# Designing a nanobody against MraZ

We start with a 116-residue nanobody that sits against helices and neighbouring loops of the transcriptional regulator MraZ, from the Bacteroidota/Chlorobiota group. All structures and effects here come from computation, not experiment.

Target sequence: MDAKGRVSIPSKFRKYINEAANETFVMTRGIVQCIDLYPLDLWREEVLPRINQLDDFDPEESIFKRLLFEYASEDKLDSQSRLLIPKKLIEFAEIEKDVLILGQNKKIEIWNPAIYEAHKKENTLSFAEIAKQVMSNKKK

Starting nanobody: QLQLVESGGGLVQAGGSMRLSCAASGSVRHYLMGWHRQAPGKQRELVAAIDVDMAAYDDSVKGRFTISRDNTKNTVYLQMNSLKVEDTAVYYCARREGYSSAYSYWGQGTQVTVSS

Here is the predicted structure of the unmutated complex.
Amino acid sequence: MDAKGRVSIPSKFRKYINEAANETFVMTRGIVQCIDLYPLDLWREEVLPRINQLDDFDPEESIFKRLLFEYASEDKLDSQSRLLIPKKLIEFAEIEKDVLILGQNKKIEIWNPAIYEAHKKENTLSFAEIAKQVMSNKKK
Amino acid sequence: QLQLVESGGGLVQAGGSMRLSCAASGSVRHYLMGWHRQAPGKQRELVAAIDVDMAAYDDSVKGRFTISRDNTKNTVYLQMNSLKVEDTAVYYCARREGYSSAYSYWGQGTQVTVSS
């Protein structure tokens, strides 16, 4: 991240962005300690509908919905393919000079590399353990 | 692997108070942390959740329970006041890792028993 809080988006991620996004991204916090970056068309067509299905009367879903919108910021790539990251997101994700940029399905994630490594160490559940939890919690 | 260890459970008379603690081996800051409970023969249900400065509660515990956290100790608390017999359950701490509750780390639970 540069001194003005800008992050360059690698060309390999930009190749798969639909022209309808018009180089525009929505940034918000992740469920984990990262920044989620969505092309605008993905945000409108897939992300917003899923967020709007969240139950405002469910305590967990209401917190997620409110925080996702509170942290959300829309911006366009500049002429050097950079995005200005809002201070609130820099503070949430603890972004410093070094960043890790990952493609995750259709979204991009921006991480502090040390936080990403700590997250990987914490997140060692096997696929079998995760599947067991999903099945036991399915009806809630 | 992240470990969550609940403590503070036990036997308490109805109308009493109890504080549960959840010690995490990793960060609780900037994660959705929750307390869930499971009564005998019932499904596990959410009690309270906290993320950043926002807390939310199930209607059955609003005004009686308070969720809080200490980020420097990586600990989440559940202060339970005006306890009722129907609050009897095993209480679990969770850190949410995804939009589905299935993507959570869980503790082993602590028993809370409220006697009349």
């Amino acid at each position: 991240m540069d001194a003005k809080g800008r992050v360059s988006i690698p060309s390999k991620f930009r190749k798969y962005i639909n022209e309808a996004a018009n180089e525009t991204f929505v940034m918000t916090r992740g469920i984990v300690q990262c920044i989620d970056l969505y092309p605008l068309d993905l945000w409108r067509e897939e992300v917003l509908p899923r967020i709007n299905q969240l139950d405002d009367f469910d305590p967990e879903e209401s917190i997620f919905k409110r925080l996702l919108f509170e942290y959300a910021s829309e911006d366009k790539l500049d002429s050097q393919s950079r995005l200005l990251i809002p201070k609130k997101l820099i503070e949430f994700a603890e972004i410093e000079k070094d960043v890790l940029i990952l493609g995750q399905n259709k979204k991009i994630e921006i991480w502090n590399p040390a936080i990403y490594e700590a997250h990987k160490k914490e997140n060692t559940l096997s696929f079998a353990e995760i599947a067991k939890q999903v099945m036991s919690n399915k009806k809630k | 692997q992240l470990q969550l260890v609940e403590s503070g459970g036990g036997l308490v008379q109805a109308g009493g108070s109890m504080r549960l603690s959840c010690a995490a081996s990793g960060s609780v800051r900037h994660y959705l942390m929750g307390w869930h409970r499971q009564a005998p023969g019932k499904q596990r249900e959410l009690v309270a959740a906290i993320d950043v400065d926002m807390a939310a509660y199930d209607d059955s515990v609003k005004g009686r329970f308070t969720i809080s956290r200490d980020n420097t100790k990586n600990t989440v608390y559940l202060q339970m006041n005006s306890l009722k017999v129907e609050d009897t359950a095993v209480y679990y701490c969770a850190r949410r890792e995804g939009y589905s509750s299935a993507y959570s780390y869980w503790g082993q639970g602590t028993q809370v028993t409220v006697s009349s």

Numbering is sequential along each chain, not an antibody scheme, and residues belong to the nanobody unless assigned to the target.

Leu32, Leu46, Ala49, Met54 and Ala56 cover the target helix spanning Pro59 to Leu67. Around them, Asp51, Arg95 and Arg96 form salt bridges with target Arg29, Glu122 and Glu60, respectively. The N-terminus and Tyr105 hydrogen-bond to the backbone around target Glu122. Each candidate is built from and compared with the best so far, the working design.

1. R96E is predicted to destabilize the complex greatly. In CDR3, Arg96 pairs with target Glu60 and rests on target Phe64. The candidate cannot be placed reliably, but reversing the charge probably turns attraction into repulsion.

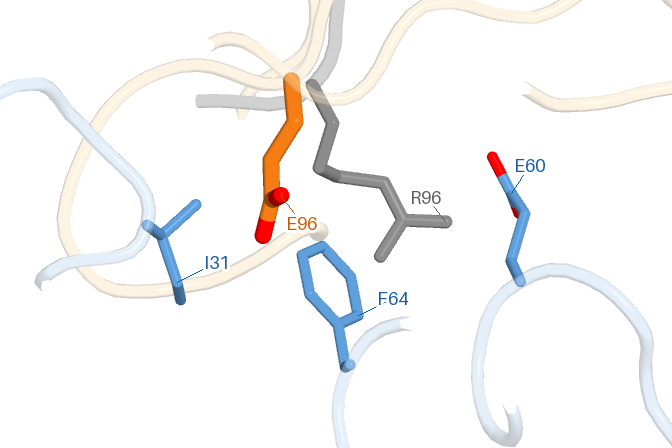
R96E overlaid on the earlier pose near target Glu60 and Phe64, with the old side chain gray, the new orange and target residues blue. Here and below, any dashes link polar atoms that lie close in one sampled model; the text goes by what most predictions agree on, which may be fewer bonds.

2. H30L/D51I ranks lower. His30 in CDR1 touches target Gln33 and Phe92, while Asp51 in CDR2 pairs with target Arg29. Isoleucine cannot make that salt bridge, but with two replacements and an uncertain pose, the cause stays open.

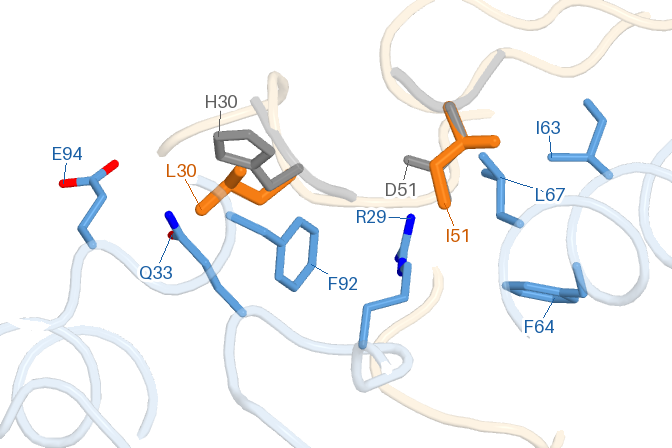
H30L/D51I overlaid on the earlier pose near target Arg29, Gln33 and Phe92.

3. Y99W is predicted to be beneficial. Tyr99 in CDR3 lies against target Ile31 and Leu68; tryptophan contacts target Arg50, Ile51, Phe64 and Leu68. The larger ring seems to fill this mostly hydrophobic patch better, although Gln1 loses its backbone hydrogen bond to target Lys121. This becomes the working design.

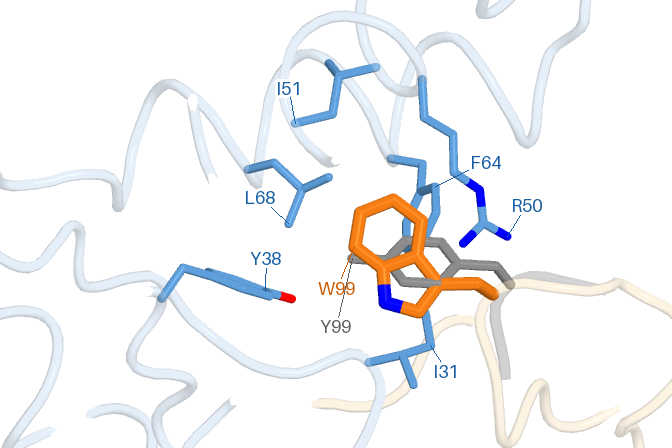
Y99W among target Ile31, Arg50, Ile51, Phe64 and Leu68.

4. With H30W/W99R, the modelled interaction gets much weaker. No dependable pose emerges. Arginine would bring charge to the hydrophobic patch that Trp99 covers, close to target Arg50, and tryptophan may crowd His30's place beside target Phe92.

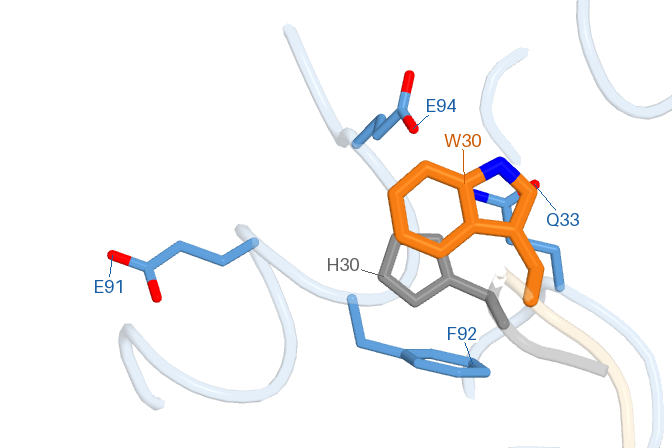
H30W overlaid on the earlier pose near target Gln33 and Phe92.

5. D51F/A55K/R95Y ranks far lower. It removes the salt bridges to target Arg29 and Glu122, and puts lysine where Ala55 only grazes target Ile63. The lost charge pairs are a plausible cause, though the new contacts cannot be established.

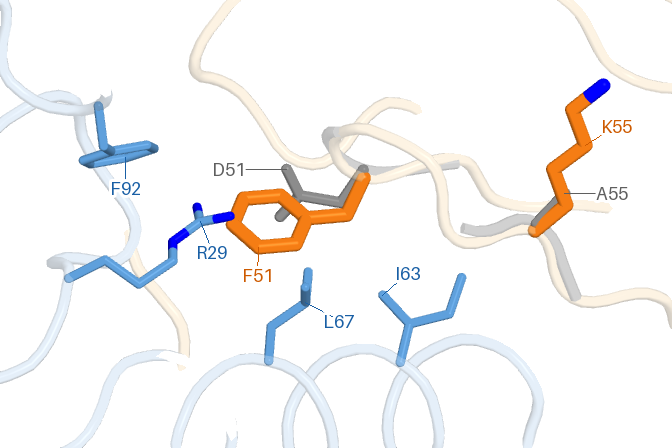
D51F/A55K overlaid on the earlier pose near target Arg29, Ile63 and Leu67.

6. M54L/A56R is predicted to be strongly deleterious. In CDR2, Met54 lies along target Ile63, Arg66 and Leu67, and Ala56 against target Pro59 and Ile63. A long, charged arginine may be hard to accommodate here, but there is no trustworthy pose to check.

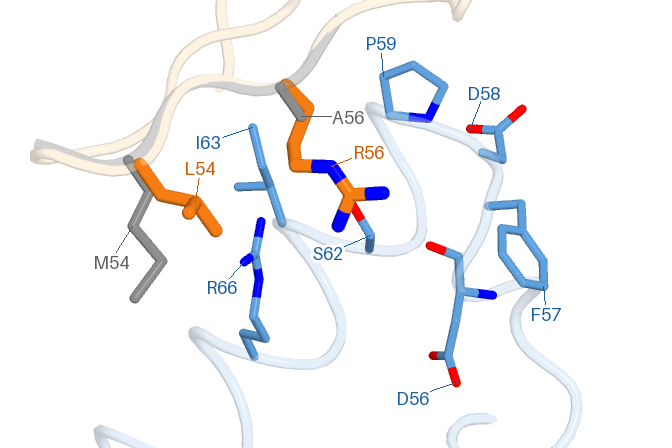
M54L/A56R overlaid on the earlier pose near target Pro59, Ile63 and Arg66.

7. M54L/W99Y/S101P is predicted to destabilize the complex. Leu54 keeps methionine's partners, and Pro101 loses a marginal contact with target Asn137. Tyr99 touches target Ile31 and Phe64 but misses target Arg50, Ile51 and Leu68, making the smaller ring a likely contributor.

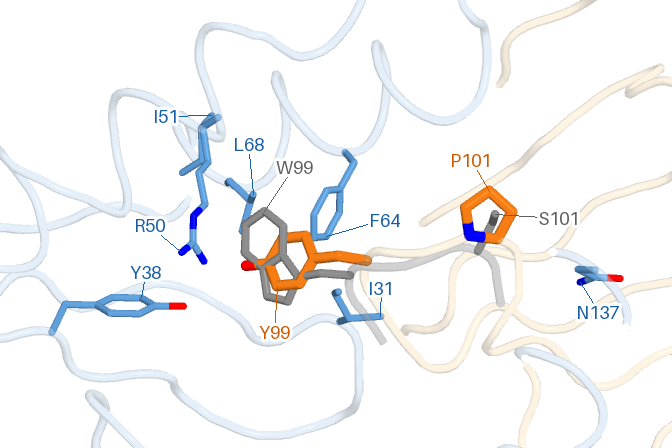
W99Y/S101P with target Arg50, Ile51, Phe64 and Asn137.

8. With V52D/M54L, the modelled interaction gets stronger. Asp52 retains valine's contact with target Leu67 while adding a salt bridge to target Arg29 and a hydrogen bond to target Tyr71. Leu54 covers the same residues as methionine. The new polar bonds may explain the gain, though neither replacement is tested alone. Both carry forward.

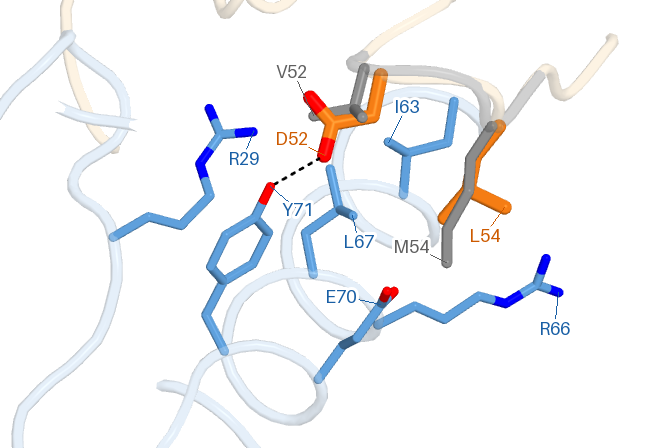
V52D/M54L beside target Arg29, Leu67 and Tyr71.

9. E97S/W99Y/A102M ranks far lower. CDR3 positions 97 and 102 only skim the target, before and after. Tyr99 holds no consistent contact, and Ala49 leaves target Pro59. Losing tryptophan's packing again looks costly, although the replacements are not separated.

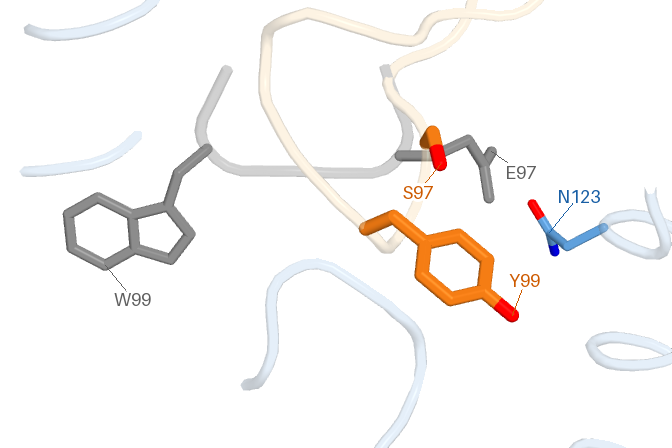
E97S/W99Y near target Asn123, with the old binder overlaid on the new pose.

10. A56R alone is predicted to destabilize the complex severely. Like alanine, arginine touches target Pro59 and Ile63, but it brings positive charge near target Arg66. Ala49 loses its packing against target Pro59, as does Asp52 against target Leu67. In this setting, repulsion and bulk may unseat CDR2.

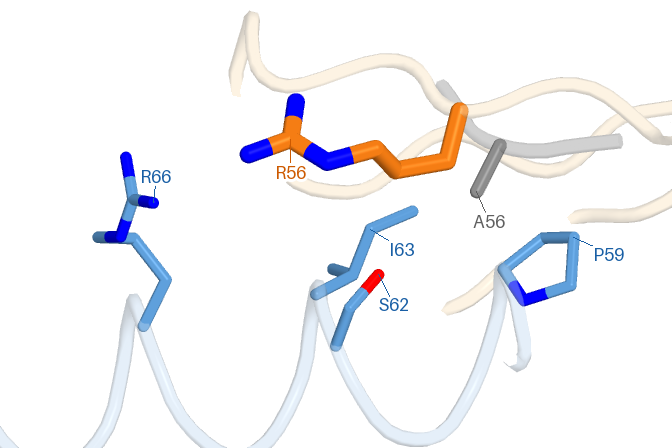
A56R facing target Pro59, Ile63 and Arg66.

11. D51L/A102D is predicted to be deleterious. Leu51 trades the salt bridge with target Arg29 for wider hydrophobic contact across target Ile63, Phe64 and Leu67. Position 102 stays peripheral, and Ala49 parts from target Pro59. These contacts do not reveal which replacement is responsible.

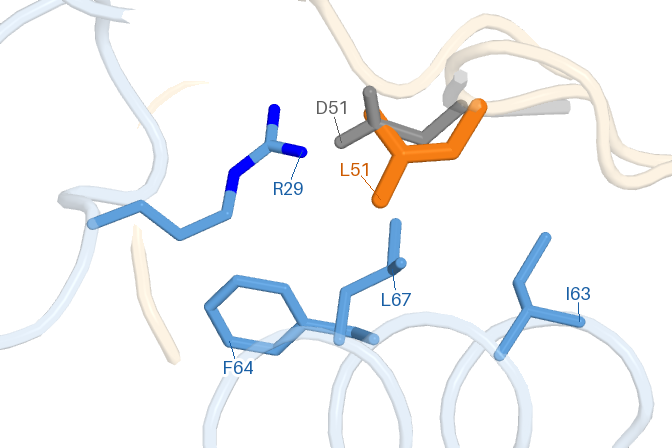
D51L beside target Arg29, Ile63, Phe64 and Leu67.

12. D51L/A56R/S104H is predicted to stabilize the complex. Leu51 again exchanges its salt bridge for packing, and Arg56 again approaches target Arg66. Where Ser104 only brushes target Gln133, histidine makes a backbone hydrogen bond, and it also packs against and hydrogen-bonds to target Glu60. Tyr31 and Glu97 gain contacts with target His119.

Notice that the first two replacements have already appeared in lower-ranking candidates. His104 may compensate, or the three may fit only together. All join the working design.

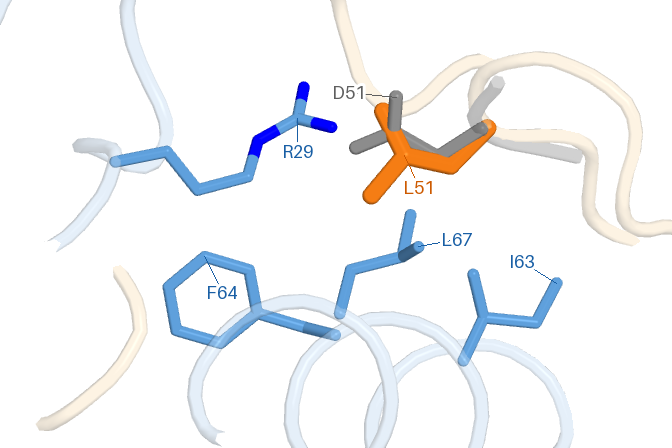
D51L with target Arg29, Ile63, Phe64 and Leu67.

13. Y31S/A102D/Y105I ranks higher. Ser31 gives up tyrosine's contacts with target Val32, Gln33 and His119, and Ile105 loses the hydrogen bonds along target Glu122 to Leu125. Asp102 drops a backbone hydrogen bond to target Asn137 and sits near the like-charged target Glu60. Gln1 now reaches target Leu125, and Leu32 target Ile31, but the contacts do not really explain the gain. We keep all three.

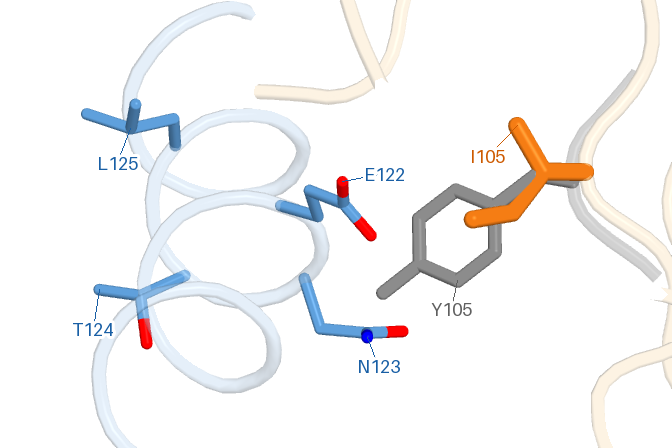
Y105I alongside target Glu122, Asn123, Thr124 and Leu125.

14. With R96K, the modelled interaction gets weaker. Arg96 by now bridges to target Glu60 and Glu61 and leans on target Ile31. Lysine keeps the charge but merely rests against target Glu60. The acidic pair seems to favor arginine's longer reach and broad guanidinium group.

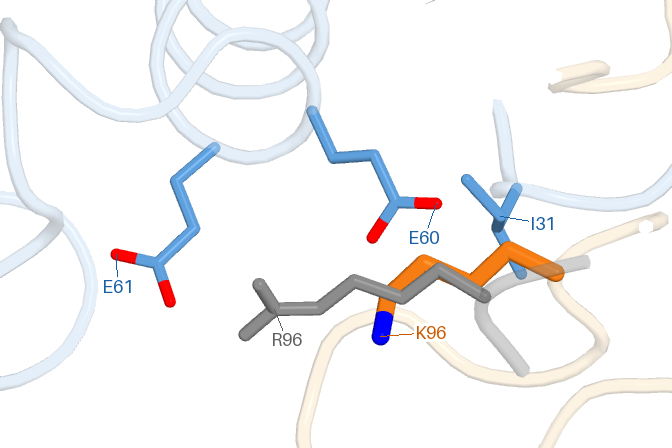
R96K near target Ile31, Glu60 and Glu61.

15. R56G/W99F/H104S is predicted to be deleterious. Gly56 scarcely reaches target Pro59 and Ile63. Phe99 keeps target Phe64 but exchanges target Val47, Arg50 and Ile51 for target Ile31 and Glu61. Ser104 releases target Glu60, and Arg96 loses its bridge to target Glu61. Any of these losses could contribute.

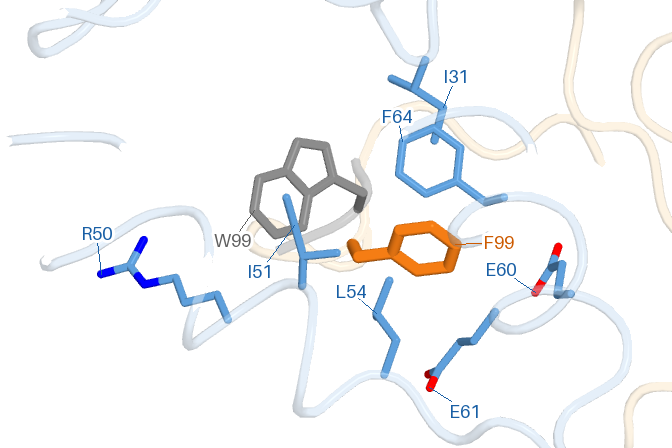
W99F among target Ile31, Arg50, Ile51, Glu61 and Phe64.

16. L51F/R56G/Y103S ranks far lower. Phe51 adds target Ile31 to leucine's partners, Gly56 sheds most of arginine's packing, and Ser103 loses a faint contact with target Asn123. His30 loses its backbone hydrogen bond to target Arg29, and Trp99 leaves target Val47 and Ile51, suggesting that the combination shifts how the nanobody sits.

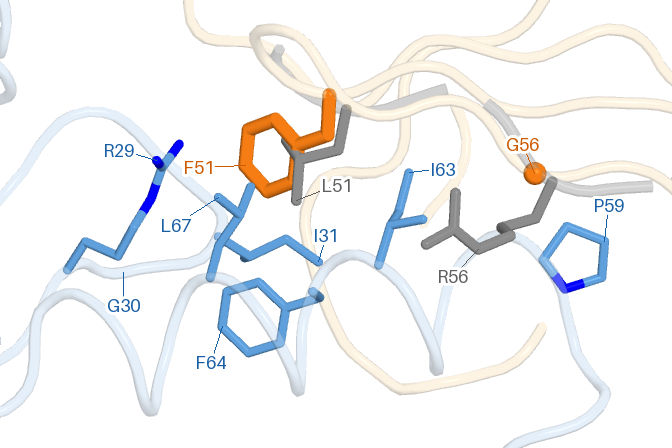
L51F/R56G near target Arg29, Ile31, Pro59 and Ile63.

The best design is candidate 13, which ranks far higher than the start and has a confidently predicted interface. It carries Y31S/D51L/V52D/M54L/A56R/Y99W/A102D/S104H/Y105I.

Final nanobody: QLQLVESGGGLVQAGGSMRLSCAASGSVRHSLMGWHRQAPGKQRELVAAILDDLARYDDSVKGRFTISRDNTKNTVYLQMNSLKVEDTAVYYCARREGWSSDYHIWGQGTQVTVSS

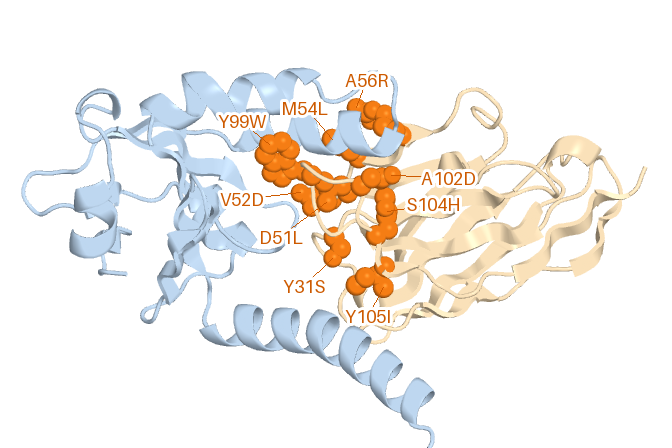
The final complex, with the target pale blue, the binder pale orange and side chains that differ from the start as orange spheres.

So what does MraZ want from a binder? The predictions most clearly favor tryptophan at 99, spanning target Arg50, Ile51 and Phe64, and arginine at 96, facing target Glu60 and Glu61. In combination, they also favor leucines at 51 and 54 against target Ile63 and Leu67, aspartate at 52 for target Arg29, and histidine at 104 for target Glu60. Arg95 retains its pairing with target Glu122, while the tyrosines at 31 and 105 appear dispensable.

The predictions disfavor glutamate or lysine at 96, and candidates with a smaller ring or arginine at 99 or phenylalanine at 51. Arginine at 56 depends on context: it is predicted to be strongly deleterious alone, yet belongs to a higher-ranking design alongside Leu51 and His104.